# Nanobody contacts on arsenate reductase

A loop phenylalanine, just beyond two adjacent cysteines, marks this site on arsenate reductase from Actinomycetes. All structures and outcomes here are computed, and none is confirmed by experiment.

Target: MGQTTNGGTASWVPDSCTLPTVQVPLRLAEFDGFLGACARTVDRVDEHTVRIALDADAQVAARAADLATRESSCCSFFTFTVTATGGDLALTIQVPDGYVPVLDALASRATAVMRA

Starting nanobody: QVQLQESGGGLVQAGGSLRLSCTTSGFTDGIYVDSWFRQAPGEEREFVGAIMNLIGETDYADSVEGRFTISRDNAKNTFYLQMNSLKTEDTAVYYCARGEFPFSGFYSEEDFDVWGQGTQVTVSS

Co-folded model of the target and the binder:
């Protein structure tokens, strides 16, 4: 659960509890930080799909689920899927046809961040 | 060294049209959202609309939907706000802004890192 940084204490809705009480858009810088810390590989599965293997750890899984939920809470063309199976953890990112150039740029950025 | 510069503001009669320009410079390659905001006297700055730099997808505030159009010219590193059917309530200082792509379409002024200095649009009745 995040705190707002806008000078006011959060006007959160704890009655639904688990909704991010602030709908904070996922930022590239935050995504970069997550990948730099937790990602092991970036694989282009197909034209519309990138798979990012993650350190298989409960905190990483929780963070991946948080990122996926925040992405899905608004008008997004990304589909984020978190898969935890057989001791492996992965984040899969899918886009429709019109957004392949964005996925290309994102995959290139992810690879660059991991090598840094 | 990154910079945004608005131009094209001015005085126009209600029902008229005006086109604003925003030139971007100093940016590295990236995934950006380019946007317009406006601020009327005594009010908070409000989102007007945005365009993604890679795919041209646009989004608009309800108050301007159907009247305003955002476009970009990749060769000139410039994006535009075409304002038609202007109303006196459109009078404001208009700012262009650029931010890194948010994975969601949620746009508030905190989402944008770099801002222009603003250009005045005055719509007379």
């Amino acid at each position: 659960m995040g705190q707002t940084t806008n000078g006011g204490t959060a006007s959160w809705v704890p009655d639904s509890c688990t909704l991010p009480t602030v709908q904070v858009p996922l930022r590239l810088a935050e995504f970069d930080g997550f990948l730099g810390a937790c990602a092991r590989t970036v694989d282009r599965v197909d034209e519309h799909t990138v798979r990012i293997a993650l350190d298989a750890d409960a905190q990483v899984a929780a963070r991946a689920a948080d990122l996926a939920t925040r992405e899905s809470s608004c008008c997004s063309f990304f589909t984020f899927t978190v898969t935890a199976t057989g001791g492996d953890l992965a984040l899969t990112i899918q886009v429709p046809d019109g957004y392949v150039p964005v996925l290309d740029a994102l995959a290139s950025r992810a690879t660059a961040v991991m090598r840094a | 060294q990154v910079q945004l510069q608005e131009s094209g503001g001015g005085l126009v009669q209600a029902g008229g049209s005006l086109r604003l320009s925003c030139t971007t410079s100093g940016f590295t390659d990236g995934i950006y959202v380019d946007s317009w905001f406006r601020q009327a006297p005594g009010e908070e700055r409000e989102f007007v609309g945005a365009i993604m730099n890679l795919i041209g997808e646009t989004d608009y505030a309800d108050s301007v939907e159907g009247r305003f159009t955002i476009s970009r010219d990749n060769a000139k590193n410039t994006f535009y706000l075409q304002m038609n059917s202007l109303k006196t309530e459109d009078t404001a200082v208009y700012y262009c802004a650029r931010g890194e792509f948010p994975f969601s379409g949620f746009y508030s002024e905190e989402d944008f890192d770099v801002w222009g200095q603003g250009t005045q649009v005055t719509v007379s009745s």

Numbering runs sequentially along each chain, with no antibody scheme. All substitutions fall in the binder's recognition loops, CDR1 to CDR3. Each variant is built on and compared with the baseline, the best design so far.

## CDR1 and the edge of CDR3

Aspartate 29 to glutamate lengthens a CDR1 residue with no stable target contact. In our computational screen, it is predicted to leave binding about unchanged, and the baseline stays. Glutamate finds no steady partner either.

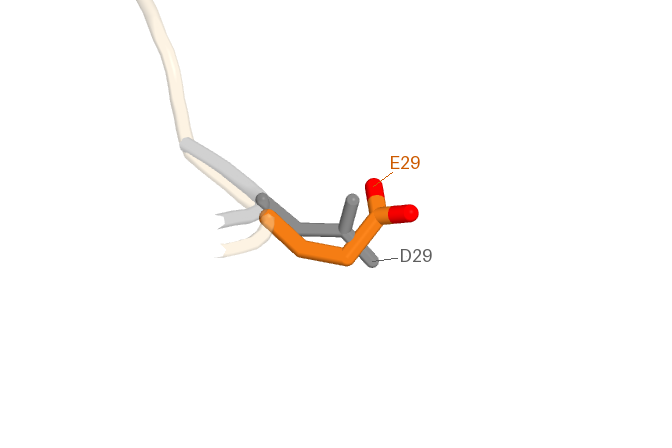
Aspartate 29 to glutamate, with the old side chain gray and the new orange; target residues, blue elsewhere, are too distant to appear. Only one of the repeated predictions is pictured each time, with dashes for its possible hydrogen bonds; the discussion ignores those that don't recur across predictions.

One variant combines leucine 54 to alanine in CDR2 with glutamate 100 to aspartate, serine 104 to tyrosine and glycine 105 to leucine in CDR3. Binder Leu54 and Ser104 only graze the target. Binder Glu100 lies against target Leu28 and forms a salt bridge with target Arg109, while binder Gly105 shares a backbone hydrogen bond with target Cys75. With these substitutions, the nanobody is expected to bind worse, and none is kept. No reliable pose emerges. The shorter acid may strain the salt bridge, but its effect is not isolated.

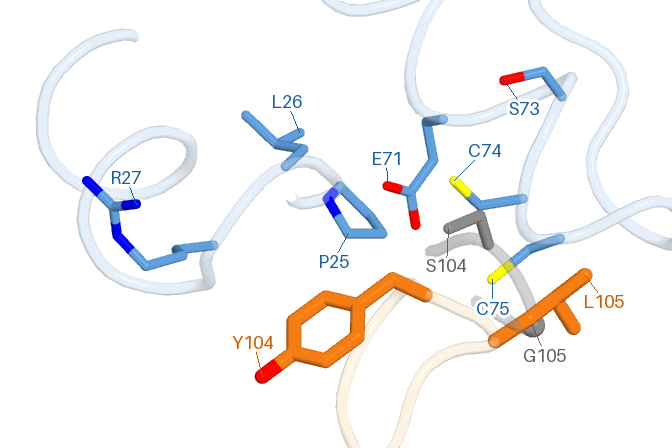
Serine 104 to tyrosine and glycine 105 to leucine, near target Pro25, Glu71 and Cys75.

Aspartate 111 to glutamate extends a CDR3 acid paired with target Arg27. It is expected to leave the complex about as stable and is not retained. The salt bridge survives and glutamate reaches target Pro25, suggesting that either acid serves here.

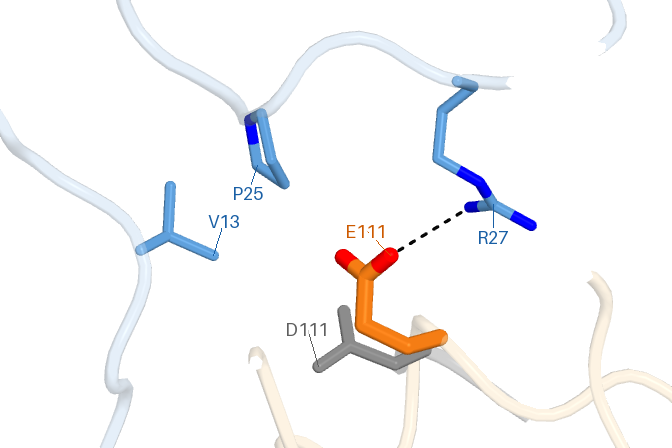
Aspartate 111 to glutamate beside target Pro25 and Arg27, with the old binder overlaid on the new pose.

Glycine 105 to histidine adds a side chain where the binder's backbone bonds to target Cys75. The variant is predicted to bind about as well, and glycine stays. Histidine only brushes that cysteine, so the hydrogen bond appears dispensable.

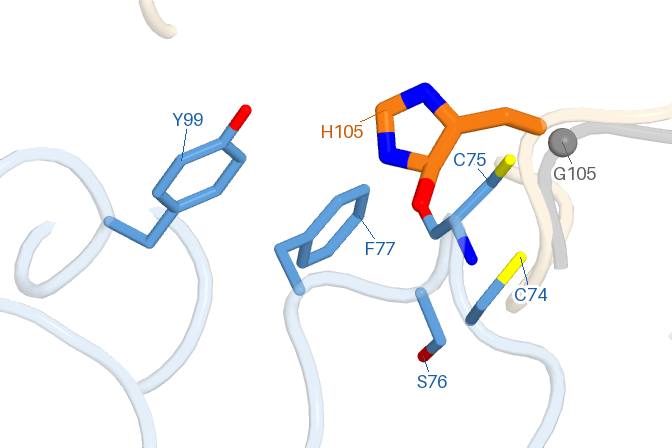
Glycine 105 to histidine, near target Cys74, Cys75 and Phe77.

## The hydrophobic face and its rim

Leucine 54 to isoleucine and glutamate 57 to lysine in CDR2 come together with proline 102 to phenylalanine and phenylalanine 106 to glutamate in CDR3. Beforehand, the leucine skims target Pro101, Val102 and Ala105, the glutamate grazes target Tyr99, the proline brushes target Leu26, and the phenylalanine rests on target Pro25. The screen predicts stronger binding, and this variant becomes the baseline.

The pose shifts. Binder Phe102 settles against target Leu28, Phe78, Val102 and Leu106, and binder Ile54 against target Pro101 and Val102. Binder Lys57 and Glu106 make little or no contact, while binder Phe101 leaves target Phe77 and Phe78. Burial of nonpolar surface plausibly explains the gain, though no single substitution can take the credit.

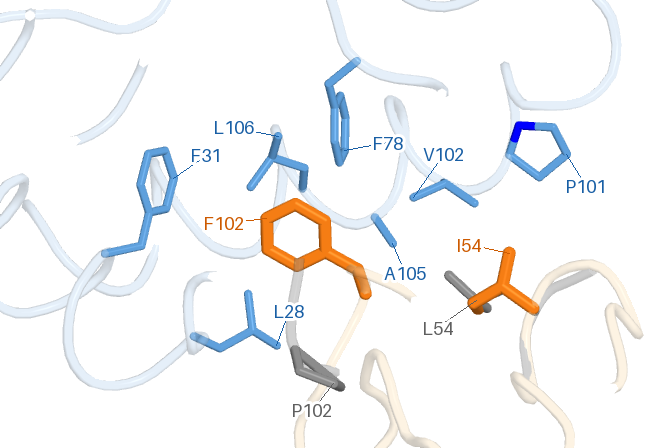
Proline 102 to phenylalanine and leucine 54 to isoleucine near target Leu28, Phe78 and Val102, with the old binder overlaid on the new pose.

Isoleucine 54 to phenylalanine enlarges the residue resting on target Pro101 and Val102. With the ring in place, predicted binding is far worse, so isoleucine stays. The binder cannot be placed with confidence; the ring may be too bulky against this helix.

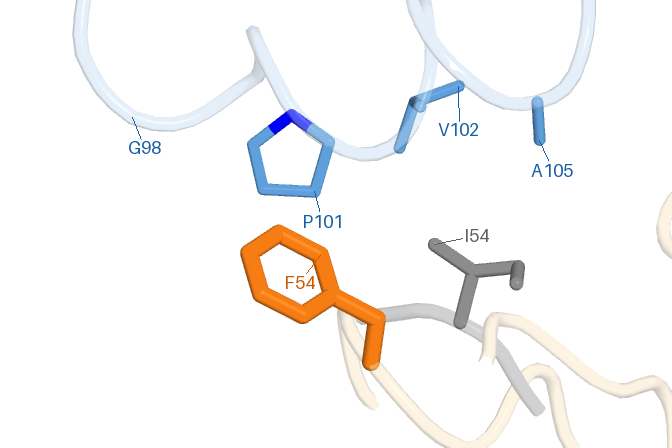
Isoleucine 54 to phenylalanine, near target Pro101, Val102 and Ala105.

Another variant joins isoleucine 31 to tyrosine in CDR1 with phenylalanine 103 to leucine, glycine 105 to leucine and phenylalanine 112 to methionine in CDR3. Binder Ile31 touches target Ala105, and binder Phe103 lies against target Leu26, Glu71, Phe78 and Phe80. The other two lack steady contacts. The set is expected to weaken the complex greatly and is dropped. Its pose is uncertain, and losing the well-packed ring at 103 is only one possible cause.

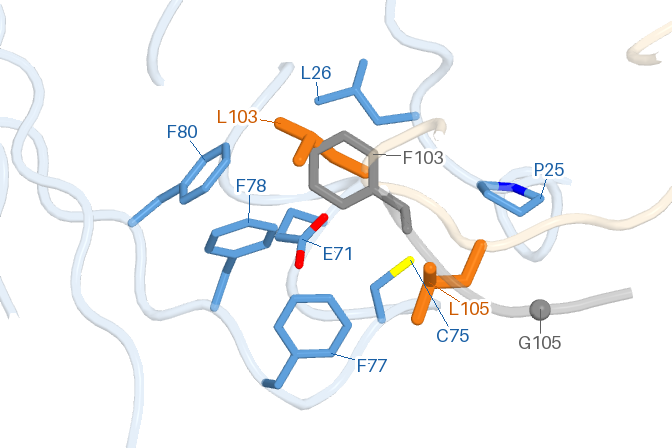
Phenylalanine 103 to leucine and glycine 105 to leucine, overlaid on the baseline pose near target Leu26, Cys75 and Phe78.

Glutamate 106 to tyrosine changes a CDR3 residue without a stable partner. The variant is modelled as binding about equally well, and glutamate remains. Tyrosine merely grazes target Arg27, probably burying too little surface to matter.

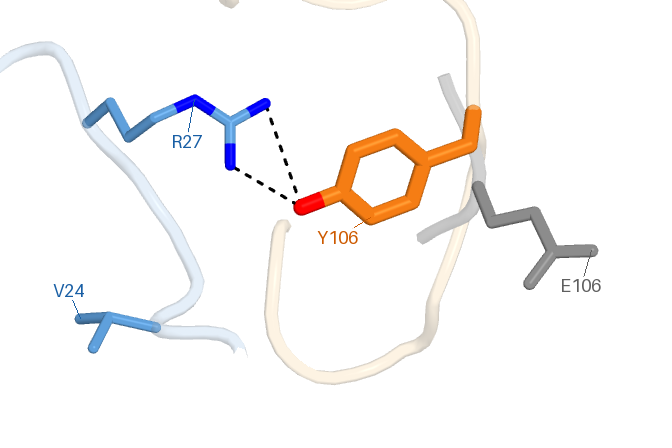
Glutamate 106 to tyrosine, near target Val24 and Arg27.

Methionine 52 to serine shortens the CDR2 side chain lying on target Phe77. In the screen it is predicted to weaken binding, so methionine stays. No dependable pose results, but serine is plausibly too short to reach the ring.

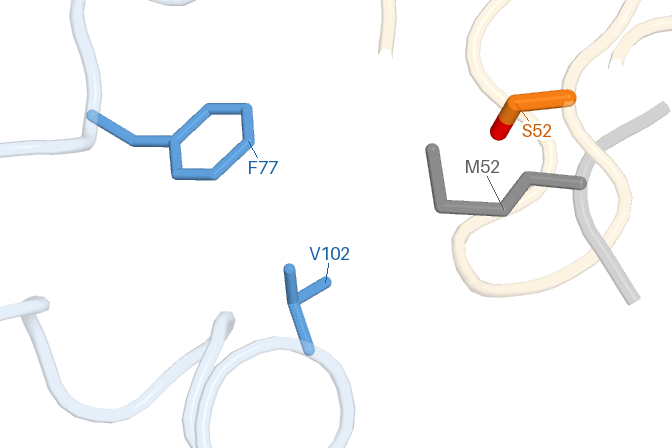
Methionine 52 to serine, near target Phe77 and Val102.

Isoleucine 31 to methionine alters the CDR1 contact with target Ala105. With methionine in place, the nanobody is expected to bind much the same, and the baseline holds. Methionine also reaches target Leu28 and Leu106, while binder Phe102 loses target Val102. Further contacts form elsewhere, so contacts alone do not explain the flat result.

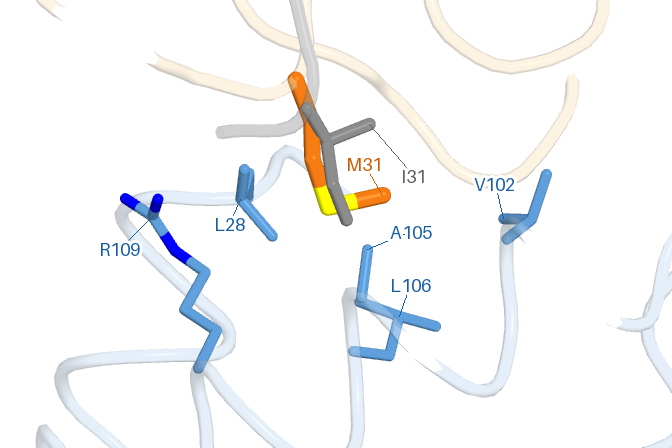
Isoleucine 31 to methionine, near target Leu28, Ala105 and Leu106.

Isoleucine 55 to valine in CDR2 accompanies phenylalanine 103 to valine, aspartate 111 to arginine and aspartate 113 to phenylalanine in CDR3. Binder Ile55 covers target Tyr99, Pro101 and Val102, and binder Phe103 occupies the patch around target Phe78. Both aspartates engage target Arg27, the first by a backbone hydrogen bond and the second by a salt bridge. The combination is expected to weaken the complex sharply and is discarded. No clear pose forms. Reduced packing and a positive charge near the target arginine could both contribute.

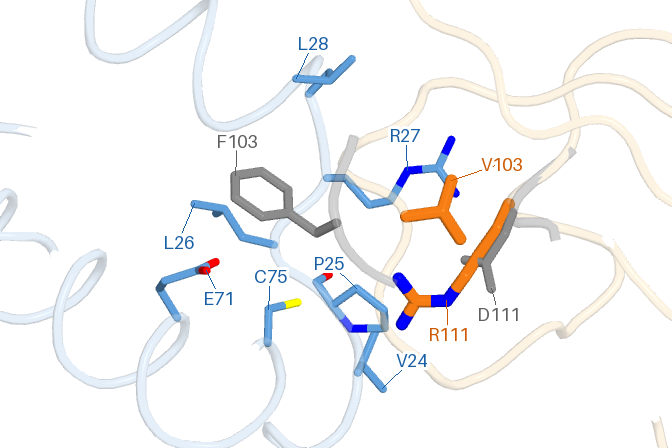
Phenylalanine 103 to valine and aspartate 111 to arginine, overlaid on the baseline pose near target Leu26, Arg27 and Glu71.

Isoleucine 55 to histidine changes only the residue covering target Tyr99, Pro101 and Val102. This variant is predicted to bind far worse, and isoleucine stays. Its placement is unreliable, but a polar ring probably suits this nonpolar patch poorly.

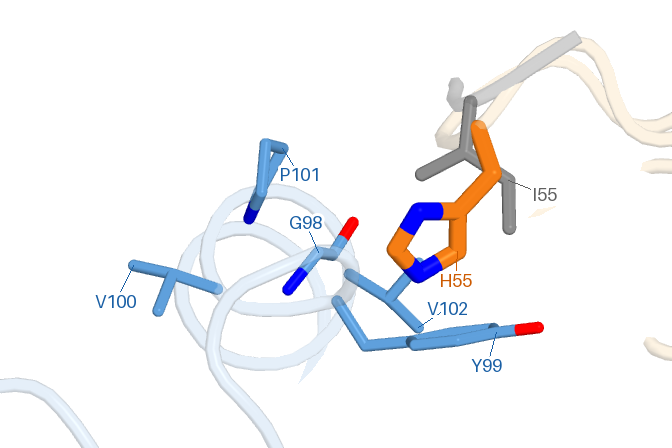
Isoleucine 55 to histidine, overlaid on the baseline pose near target Tyr99, Pro101 and Val102.

## Around target Arg27 and Phe77

Phenylalanine 101 to leucine trims a CDR3 residue that now only brushes target Leu28. The screen predicts much stronger binding, making this the baseline. Leucine lies along target Arg27. Binder Ile31 gains target Leu106 and binder Lys57 gains target Phe77 and Tyr99, while binder Phe102 leaves target Val102. The smaller side chain may let the loops seat more closely.

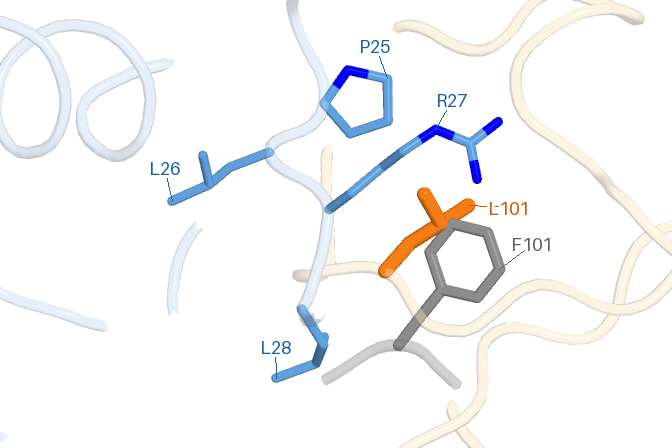
Phenylalanine 101 to leucine, near target Leu26, Arg27 and Leu28.

Isoleucine 54 to leucine and glycine 56 to aspartate in CDR2 join leucine 101 to phenylalanine and glutamate 106 to proline in CDR3. In the baseline, the isoleucine contacts target Pro101 and Val102, the glycine has no steady partner, the leucine meets target Arg27, and the glutamate skims target Pro25. With these substitutions, the nanobody is expected to bind worse, and none is carried forward.

The pose moves. Binder Phe101 meets target Leu28 and Phe78, binder Phe103 picks up target Leu26, Phe31 and Glu71, and binder Leu54 keeps only target Val102. Binder Glu100 and Phe102 lose their backbone hydrogen bonds to target Leu28 and Leu26, respectively. The restored ring may disrupt that pairing, although the other substitutions could share responsibility.

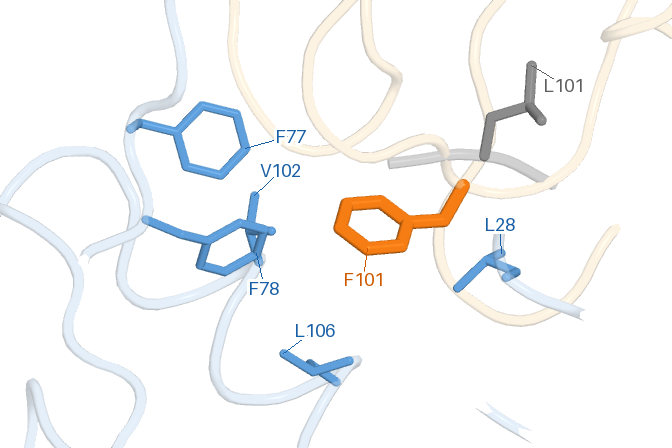
Leucine 101 to phenylalanine near target Leu28 and Phe78, with the old binder overlaid on the new pose.

Methionine 52 to glutamine puts an amide on the CDR2 side chain now touching target Phe77 and Val102. It is expected to strengthen the complex greatly and joins the baseline. Glutamine keeps only target Phe77, which binder Ile55 now reaches too. Unlike serine, glutamine has roughly methionine's length, and its polar tip may suit partial exposure to water. The small contact changes do not explain the size of the gain.

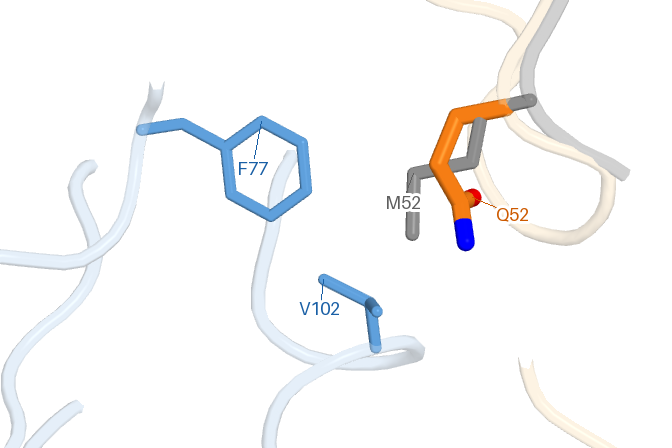
Methionine 52 to glutamine, near target Phe77 and Val102.

## The whole interface

The best design overall carries Gln52, Ile54, Lys57, Leu101, Phe102 and Glu106. Its interface is modelled with confidence, and it is predicted to bind far better than the starting nanobody.

Final sequence: QVQLQESGGGLVQAGGSLRLSCTTSGFTDGIYVDSWFRQAPGEEREFVGAIQNIIGKTDYADSVEGRFTISRDNAKNTFYLQMNSLKTEDTAVYYCARGELFFSGEYSEEDFDVWGQGTQVTVSS

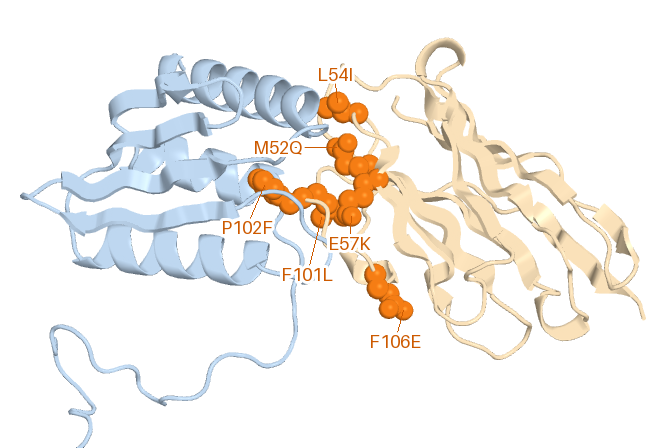
The final complex, with the target pale blue, the binder pale orange and side chains that differ from the start as orange spheres.

The predictions favor a CDR3 that sets an aromatic ring into the target's hydrophobic face. Binder Phe102 fills this role among target Leu26, Leu28, Phe31, Phe78, Phe80 and Leu106, while binder Phe103 covers target Cys75 and Phe77. Leucine is preferred to phenylalanine at binder position 101, between residues that pair with the target backbone. Binder Glu100 and Asp113 supply acids for target Arg109 and Arg27.

In CDR2, the predictions favor isoleucines at 54 and 55, against target Pro101 and Val102, and glutamine at 52, against target Phe77. Binder positions 29, 31, 105, 106 and 111 tolerate the single substitutions tried, without clear gain. The binder substitutions to avoid are serine at 52, phenylalanine at 54 and histidine at 55. Shrinking binder Phe103 or removing the acids near target Arg27 also looks unfavorable, though that evidence comes only from combined substitutions.